Student: The target is an AP2 domain-containing protein from Verrucomicrobiae, possibly just one domain of it.

Target sequence: MSQPDPNYAIARIDLPDAGTHGWQVRLQRRGIKYAKFFGDRVHGHPEHALLAARRWRNALLEKLTDQARICERSPRNSSGVVGVSKITVSAANGTTYHFWQATWSPAPGQRRCVKFSIKRYGDREAFQRAVEARTEGIND

Starting minibinder: SDFKKLENAAKKVKNAKDLKKFEKLVEKFKKKYGKKGLKKFLKYLEKDLGPKSEYYQNMQTVVVDAIQ

Tutor: Every structure and outcome here is a computed prediction, not a laboratory measurement.

Student: The first step is L42->R/P51->K. The binder's L42 rests against target A18, and its P51 against target R41. Does this bring about stronger predicted binding?

Tutor: No, predicted binding weakens, and no reliable pose emerges. Added positive charge near the target's R41 may be unwelcome, but neither replacement can be singled out. The starting sequence remains the working design.

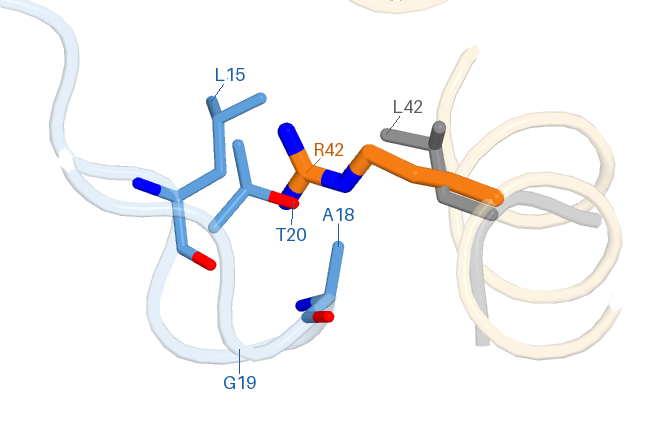
L42->R near target A18 and T20, with the variant laid onto the earlier pose; in close-ups the old side chain is gray, the new one orange and target residues blue. Dashes in these pictures mark polar contacts in a single prediction; the description keeps to bonds found in a majority of the models.

Student: Binder Q57, in helix 4, touches target V42. If we make Q57->E, do we lose predicted affinity?

Tutor: No, we gain a great deal, and this becomes the working design. E57 keeps the V42 contact and hydrogen bonds to target H43, while binder Y56 also reaches V42. Glutamate is about glutamine's size, so its charge and stronger hydrogen bond acceptance probably explain the gain.

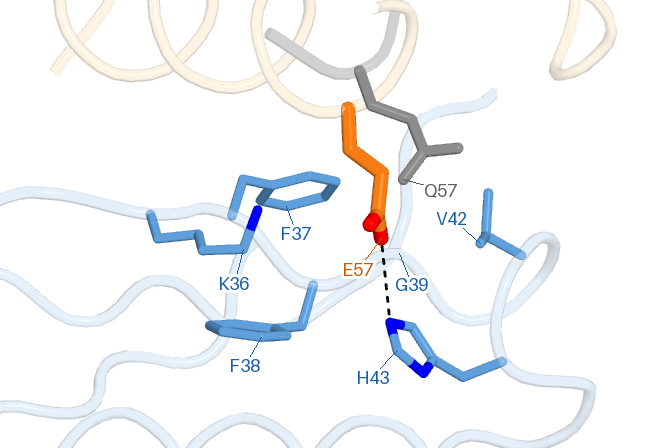
Q57->E with target G39, V42 and H43.

Student: Binder V64 lies against target I13 and F37, and D65 forms a salt bridge with target R26. What is the predicted effect of V64->I/D65->T on binding?

Tutor: Positive, and both are carried forward. I64 touches the same hydrophobic pair, while T65 trades the salt bridge for a hydrogen bond to target Q24. Fuller packing or the new polar partner could be responsible.

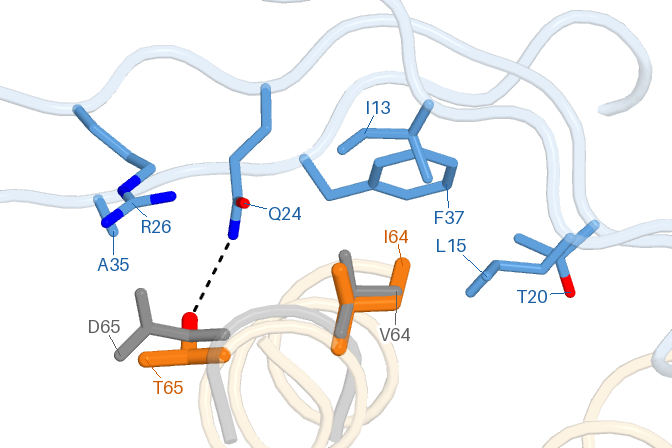
V64->I/D65->T with target I13, Q24, R26 and F37.

Student: Binder E57 now hydrogen bonds to the backbone of target G39 as well as to H43, and touches V42. Could E57->M give a tighter modelled hold?

Tutor: No, a much looser one, so E57 stays. Methionine only grazes target K36, F37, F38, V42 and H43. It has the reach, but apparently cannot stand in for the carboxylate's hydrogen bonds.

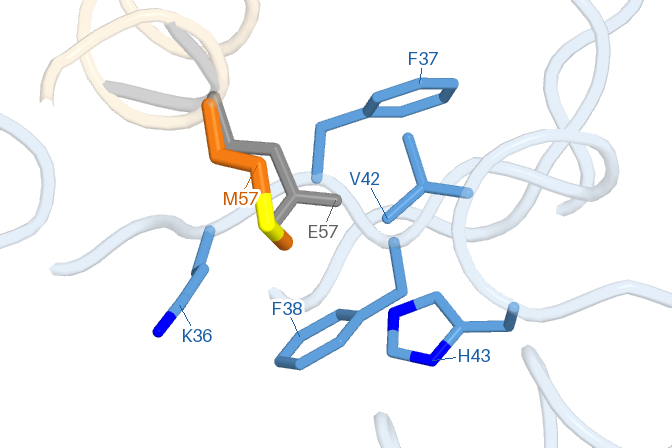
E57->M near target F37, V42 and H43, with the old binder laid onto the new pose.

Student: Next is L42->S/K43->Q/E46->W/T61->H. Binder L42 touches target A18 and T20, and K43 touches A18. E46 meets target G19 and holds R41 by a salt bridge and a backbone hydrogen bond. T61 lies against target A35 and K36 and bonds to F37's backbone. What is the predicted verdict?

Tutor: Very unfavourable; binding drops sharply, and we keep none of them. Q43, W46 and H61 all find new hydrogen bonds, but S42 loses T20, and the R41 salt bridge, the bond to F37 and binder T65's bond to Q24 disappear. The new bonds seem a poor exchange.

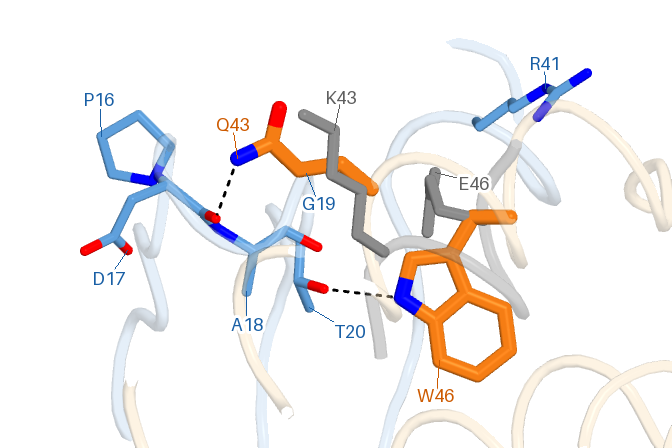
E46->W/K43->Q with target D17, A18, T20 and R41.

Student: Binder E46 holds target R41, Y56 touches V42, E57 bonds to G39 and H43, and Q60 rests on F37. Does E46->G/Y56->N/E57->L/Q60->T strengthen predicted binding?

Tutor: No, it weakens greatly, with no dependable pose, and the set is dropped. Losing E57 could be enough, though glycine may also loosen helix 3.

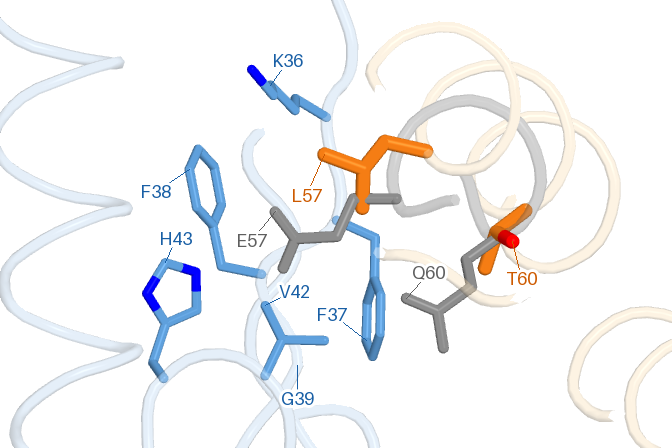
E57->L/Q60->T near target F37, G39 and H43.

Student: Binder L42 touches target A18 and T20, T65 bonds to target Q24, and D48 and L49 have no steady partner. If we make L42->K/D48->Y/L49->G/T65->D, do we lose predicted affinity?

Tutor: Yes, it falls, so the working design stands. Yet K42 adds a hydrogen bond to T20, D65 reaches both Q24 and R26, and binder K39 pairs with target D17. Y48 and G49 find no steady partner. Binder I64 loses target I13, which may matter, or glycine may unsettle the fold.

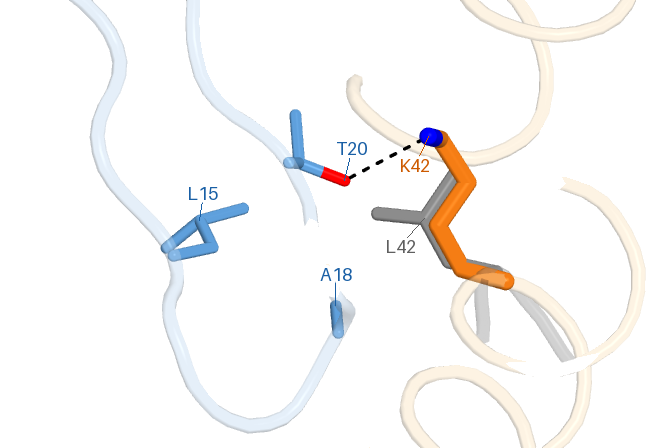
L42->K with target L15, A18 and T20.

Student: What is the predicted effect of E57->A, at the binder residue that bonds to target G39 and H43?

Tutor: Negative, and it is discarded. Alanine merely brushes target K36, and binder Y56 loses V42. A methyl group cannot make the hydrogen bonds, which is the likely cost.

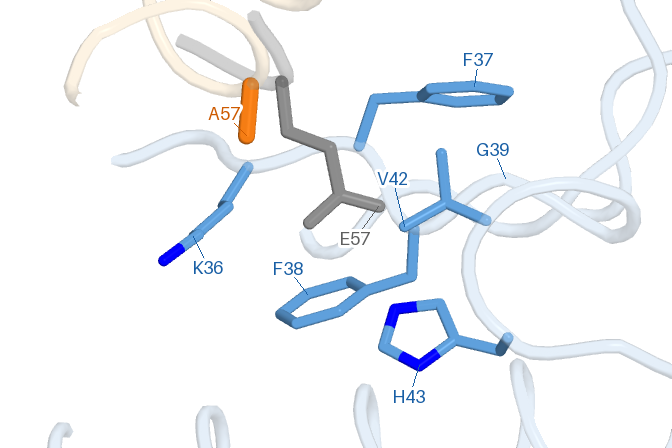
E57->A with target K36, G39 and H43.

Student: Binder K39 grazes target L15 and A18, L42 touches A18 and T20, E46 holds R41, and T61 bonds to F37's backbone. Could K39->M/L42->Y/E46->D/T61->K tighten the modelled hold?

Tutor: No, it is far looser, with no trustworthy pose, so we move on without them. A long, positive lysine may suit the spot beside target K36 poorly, but that is a guess among several changes.

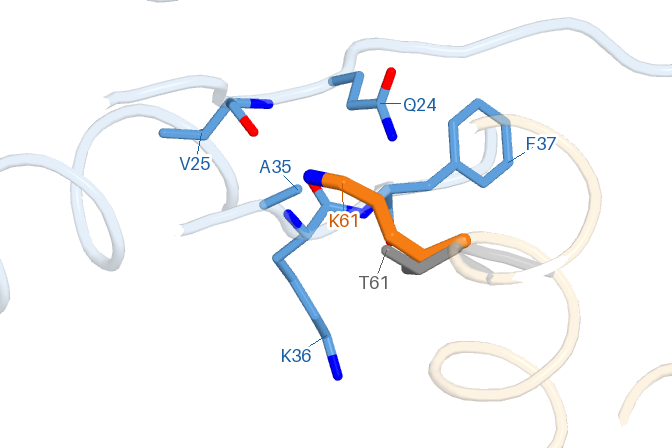
T61->K near target A35, K36 and F37, with the variant laid onto the earlier pose.

Student: The binder's last residue, Q68, touches target I13. What predicted verdict would you give Q68->F?

Tutor: Neutral; binding is about flat, and Q68 stays. The ring reaches both I13 and L15 on the target, but a chain end may be too mobile to profit.

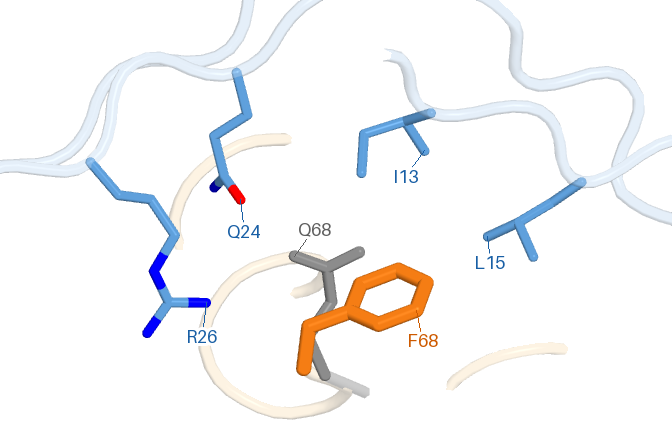
Q68->F with target I13 and L15.

Student: Binder E46 touches target G19 and makes a salt bridge and a backbone bond with R41. Does E46->Q bring about stronger predicted binding?

Tutor: No, it roughly matches the working design, which keeps E46. Glutamine gives up R41 and hydrogen bonds to target T20 and the A18 backbone, while binder K39 gains a salt bridge with target D17. These may compensate, so the R41 pairing looks replaceable.

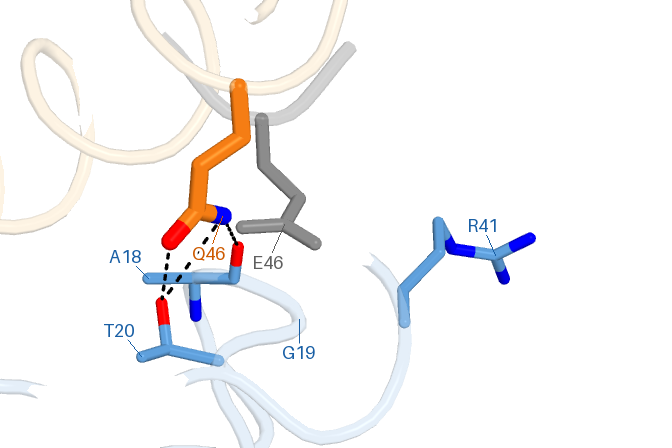
E46->Q with target A18, T20 and R41.

Student: Binder I64 sits against target I13 and F37. If we make I64->H, do we lose predicted affinity?

Tutor: Yes, it falls steeply, and I64 stays. Histidine keeps both contacts and even hydrogen bonds to target T20. A polar ring is probably a poor match for this greasy patch, despite the extra bond.

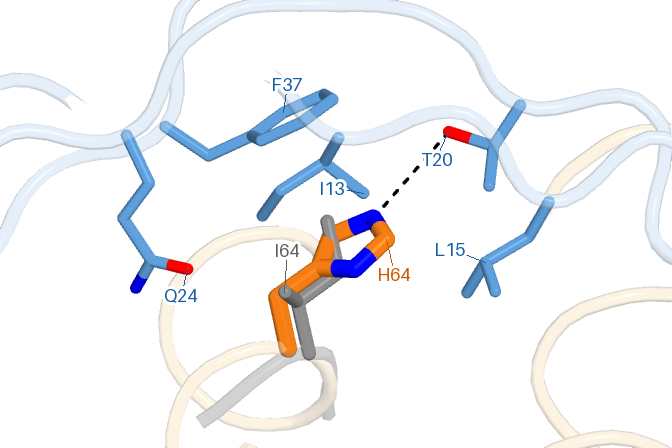
I64->H with target I13, T20 and F37.

Student: What is the predicted effect of E57->H, replacing the binder's link to target G39, V42 and H43?

Tutor: Strongly negative, so it is left behind. H57 touches V42 but makes neither hydrogen bond, and binder Y56 loses V42. Polarity alone seems insufficient without glutamate's shape and charge.

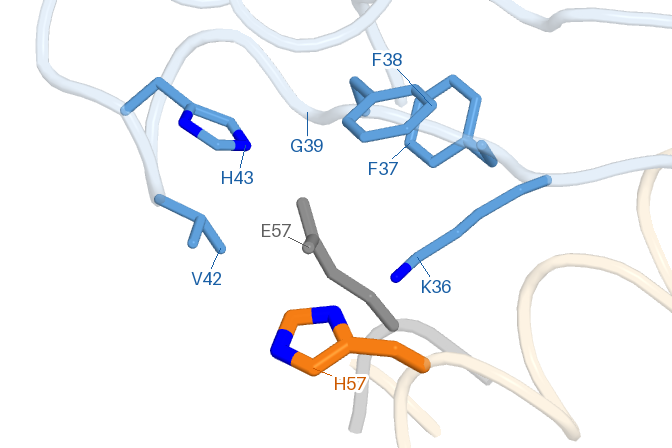
E57->H with target G39, V42 and H43.

Student: Now E7->Q/L42->M/G50->K/I64->V. Binder E7 has no steady partner, L42 touches target A18 and T20, G50 skims R41, and I64 meets I13 and F37. Could this give a tighter modelled hold?

Tutor: Yes, a tighter hold, and it becomes the working design. M42 and V64 keep their predecessors' partners, Q7 and K50 make no steady contact, and binder E46 now also rests against target T20. Such small shifts don't explain the gain, though valine evidently serves at 64.

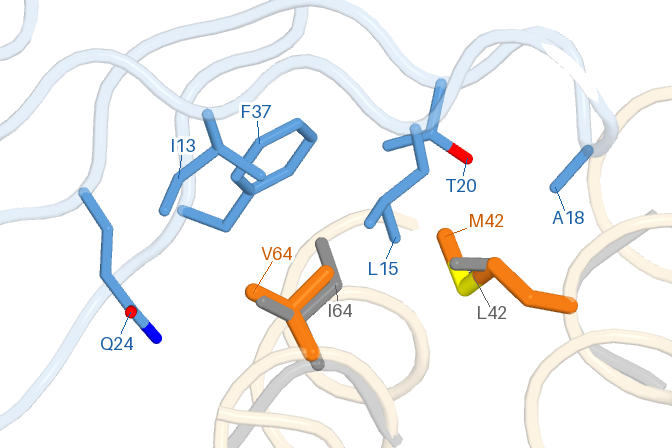
I64->V/L42->M with target I13, A18, T20 and F37.

Student: Binder P51, in the loop between helices 3 and 4, only skims target V42. What is the predicted verdict on P51->G?

Tutor: Unfavourable; binding goes down, and proline stays. G51 has no steady contact, binder K50 moves near the like-charged target R41, and E57 loses its bond to G39. Proline's stiffness may help position its neighbours.

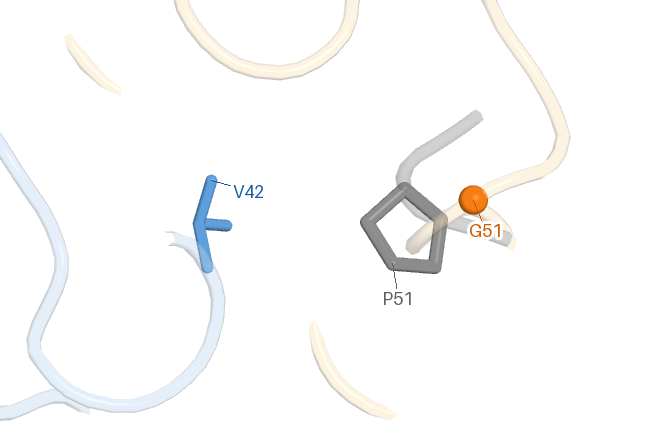
P51->G with target V42.

Student: In this working design, binder E57 still bonds to target G39 and H43 and touches V42. Does E57->A strengthen predicted binding here?

Tutor: No, it weakens sharply, and E57 remains. Alanine has no steady contact, and binder Y56 again loses V42. The missing hydrogen bonds are once more the probable cause.

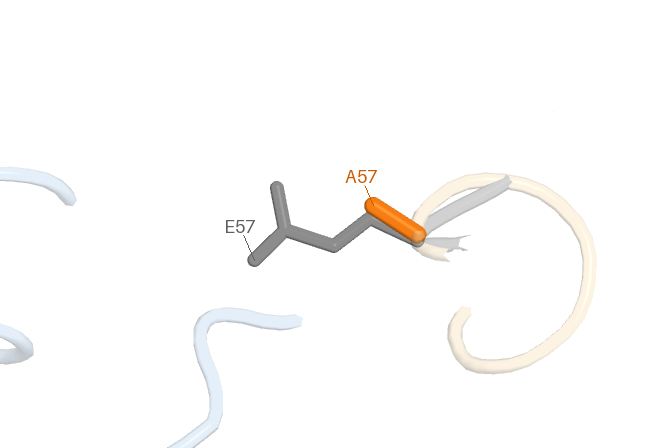
E57->A, with the old binder laid onto the new pose and no target residue close enough to draw.

Student: Binder P51 skims target V42, and V62 has no steady target contact. If we make P51->G/V62->A, do we lose predicted affinity?

Tutor: Yes, heavily, so neither is kept. Neither new residue has a steady partner. Binder K50 again approaches target R41, E57 loses G39, and E46 loses its backbone bond to R41. The drop exceeds that of P51->G alone, suggesting V62 supports the binder's own structure.

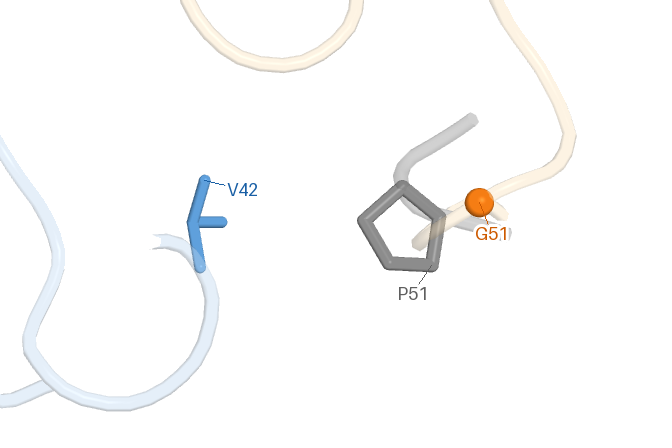
P51->G with target V42.

Student: Binder M42, in helix 3, lies against target A18 and T20. What is the predicted effect of M42->P?

Tutor: Strongly negative, and M42 stays. Proline touches the same residues, but binder E46 loses a hydrogen bond to T20. Lacking a backbone NH, proline probably distorts the helix.

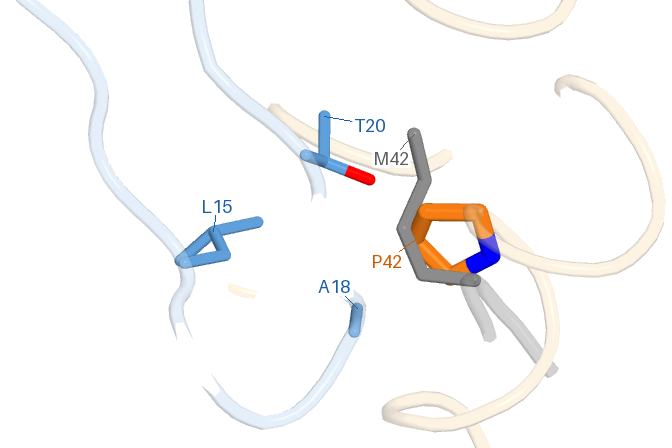
M42->P with target L15, A18 and T20.

Student: Binder K43 touches target A18, E46 bonds to T20 and R41, E57 bonds to G39 and H43, and I67 grazes L15. Could K43->R/E46->Q/E57->H/I67->M tighten the modelled hold?

Tutor: No, it is far looser, with no convincing pose, and the set is dropped. On the previous working design, E46->Q alone is neutral and E57->H alone very costly, so histidine is the chief suspect.

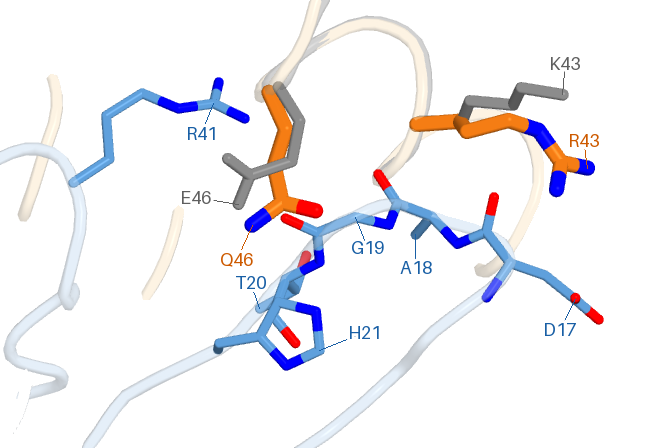
E46->Q/K43->R near target A18, T20 and R41, with the variant laid onto the earlier pose.

Student: Which design is best overall?

Tutor: The one carrying E7->Q/L42->M/G50->K/Q57->E/D65->T, with a confidently modelled interface and far better predicted binding than the start.

Its sequence: SDFKKLQNAAKKVKNAKDLKKFEKLVEKFKKKYGKKGLKKFMKYLEKDLKPKSEYYENMQTVVVTAIQ

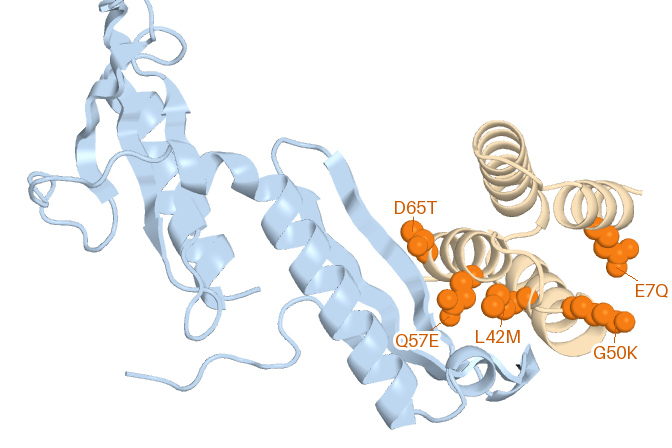
The final complex, with the target pale blue, the binder pale orange and side chains that differ from the start as orange spheres.

Student: What does this target want from a binder?

Tutor: Above all, the predictions favour glutamate at binder position 57, hydrogen bonding to target H43 and the G39 backbone. Glutamine, methionine, alanine and histidine all do worse.

Along helix 4, they favour valine or isoleucine at 64 against target I13 and F37. The best design also has Y56 on target V42, Q60 on F37, and threonines at 61 and 65 bonding to F37's backbone and Q24, though none of these is tested alone.

In helix 3, methionine or leucine at 42 suits target A18 and T20, with binder K43 alongside. Position 46 accepts glutamate, bonding to target R41 and T20, or glutamine, bonding to T20 and A18.

The predictions argue against histidine at 64, proline at 42, glycine at 51 and, less directly, trimming V62. They also show that an added hydrogen bond or salt bridge need not improve a design, especially when it comes with poorer hydrophobic packing.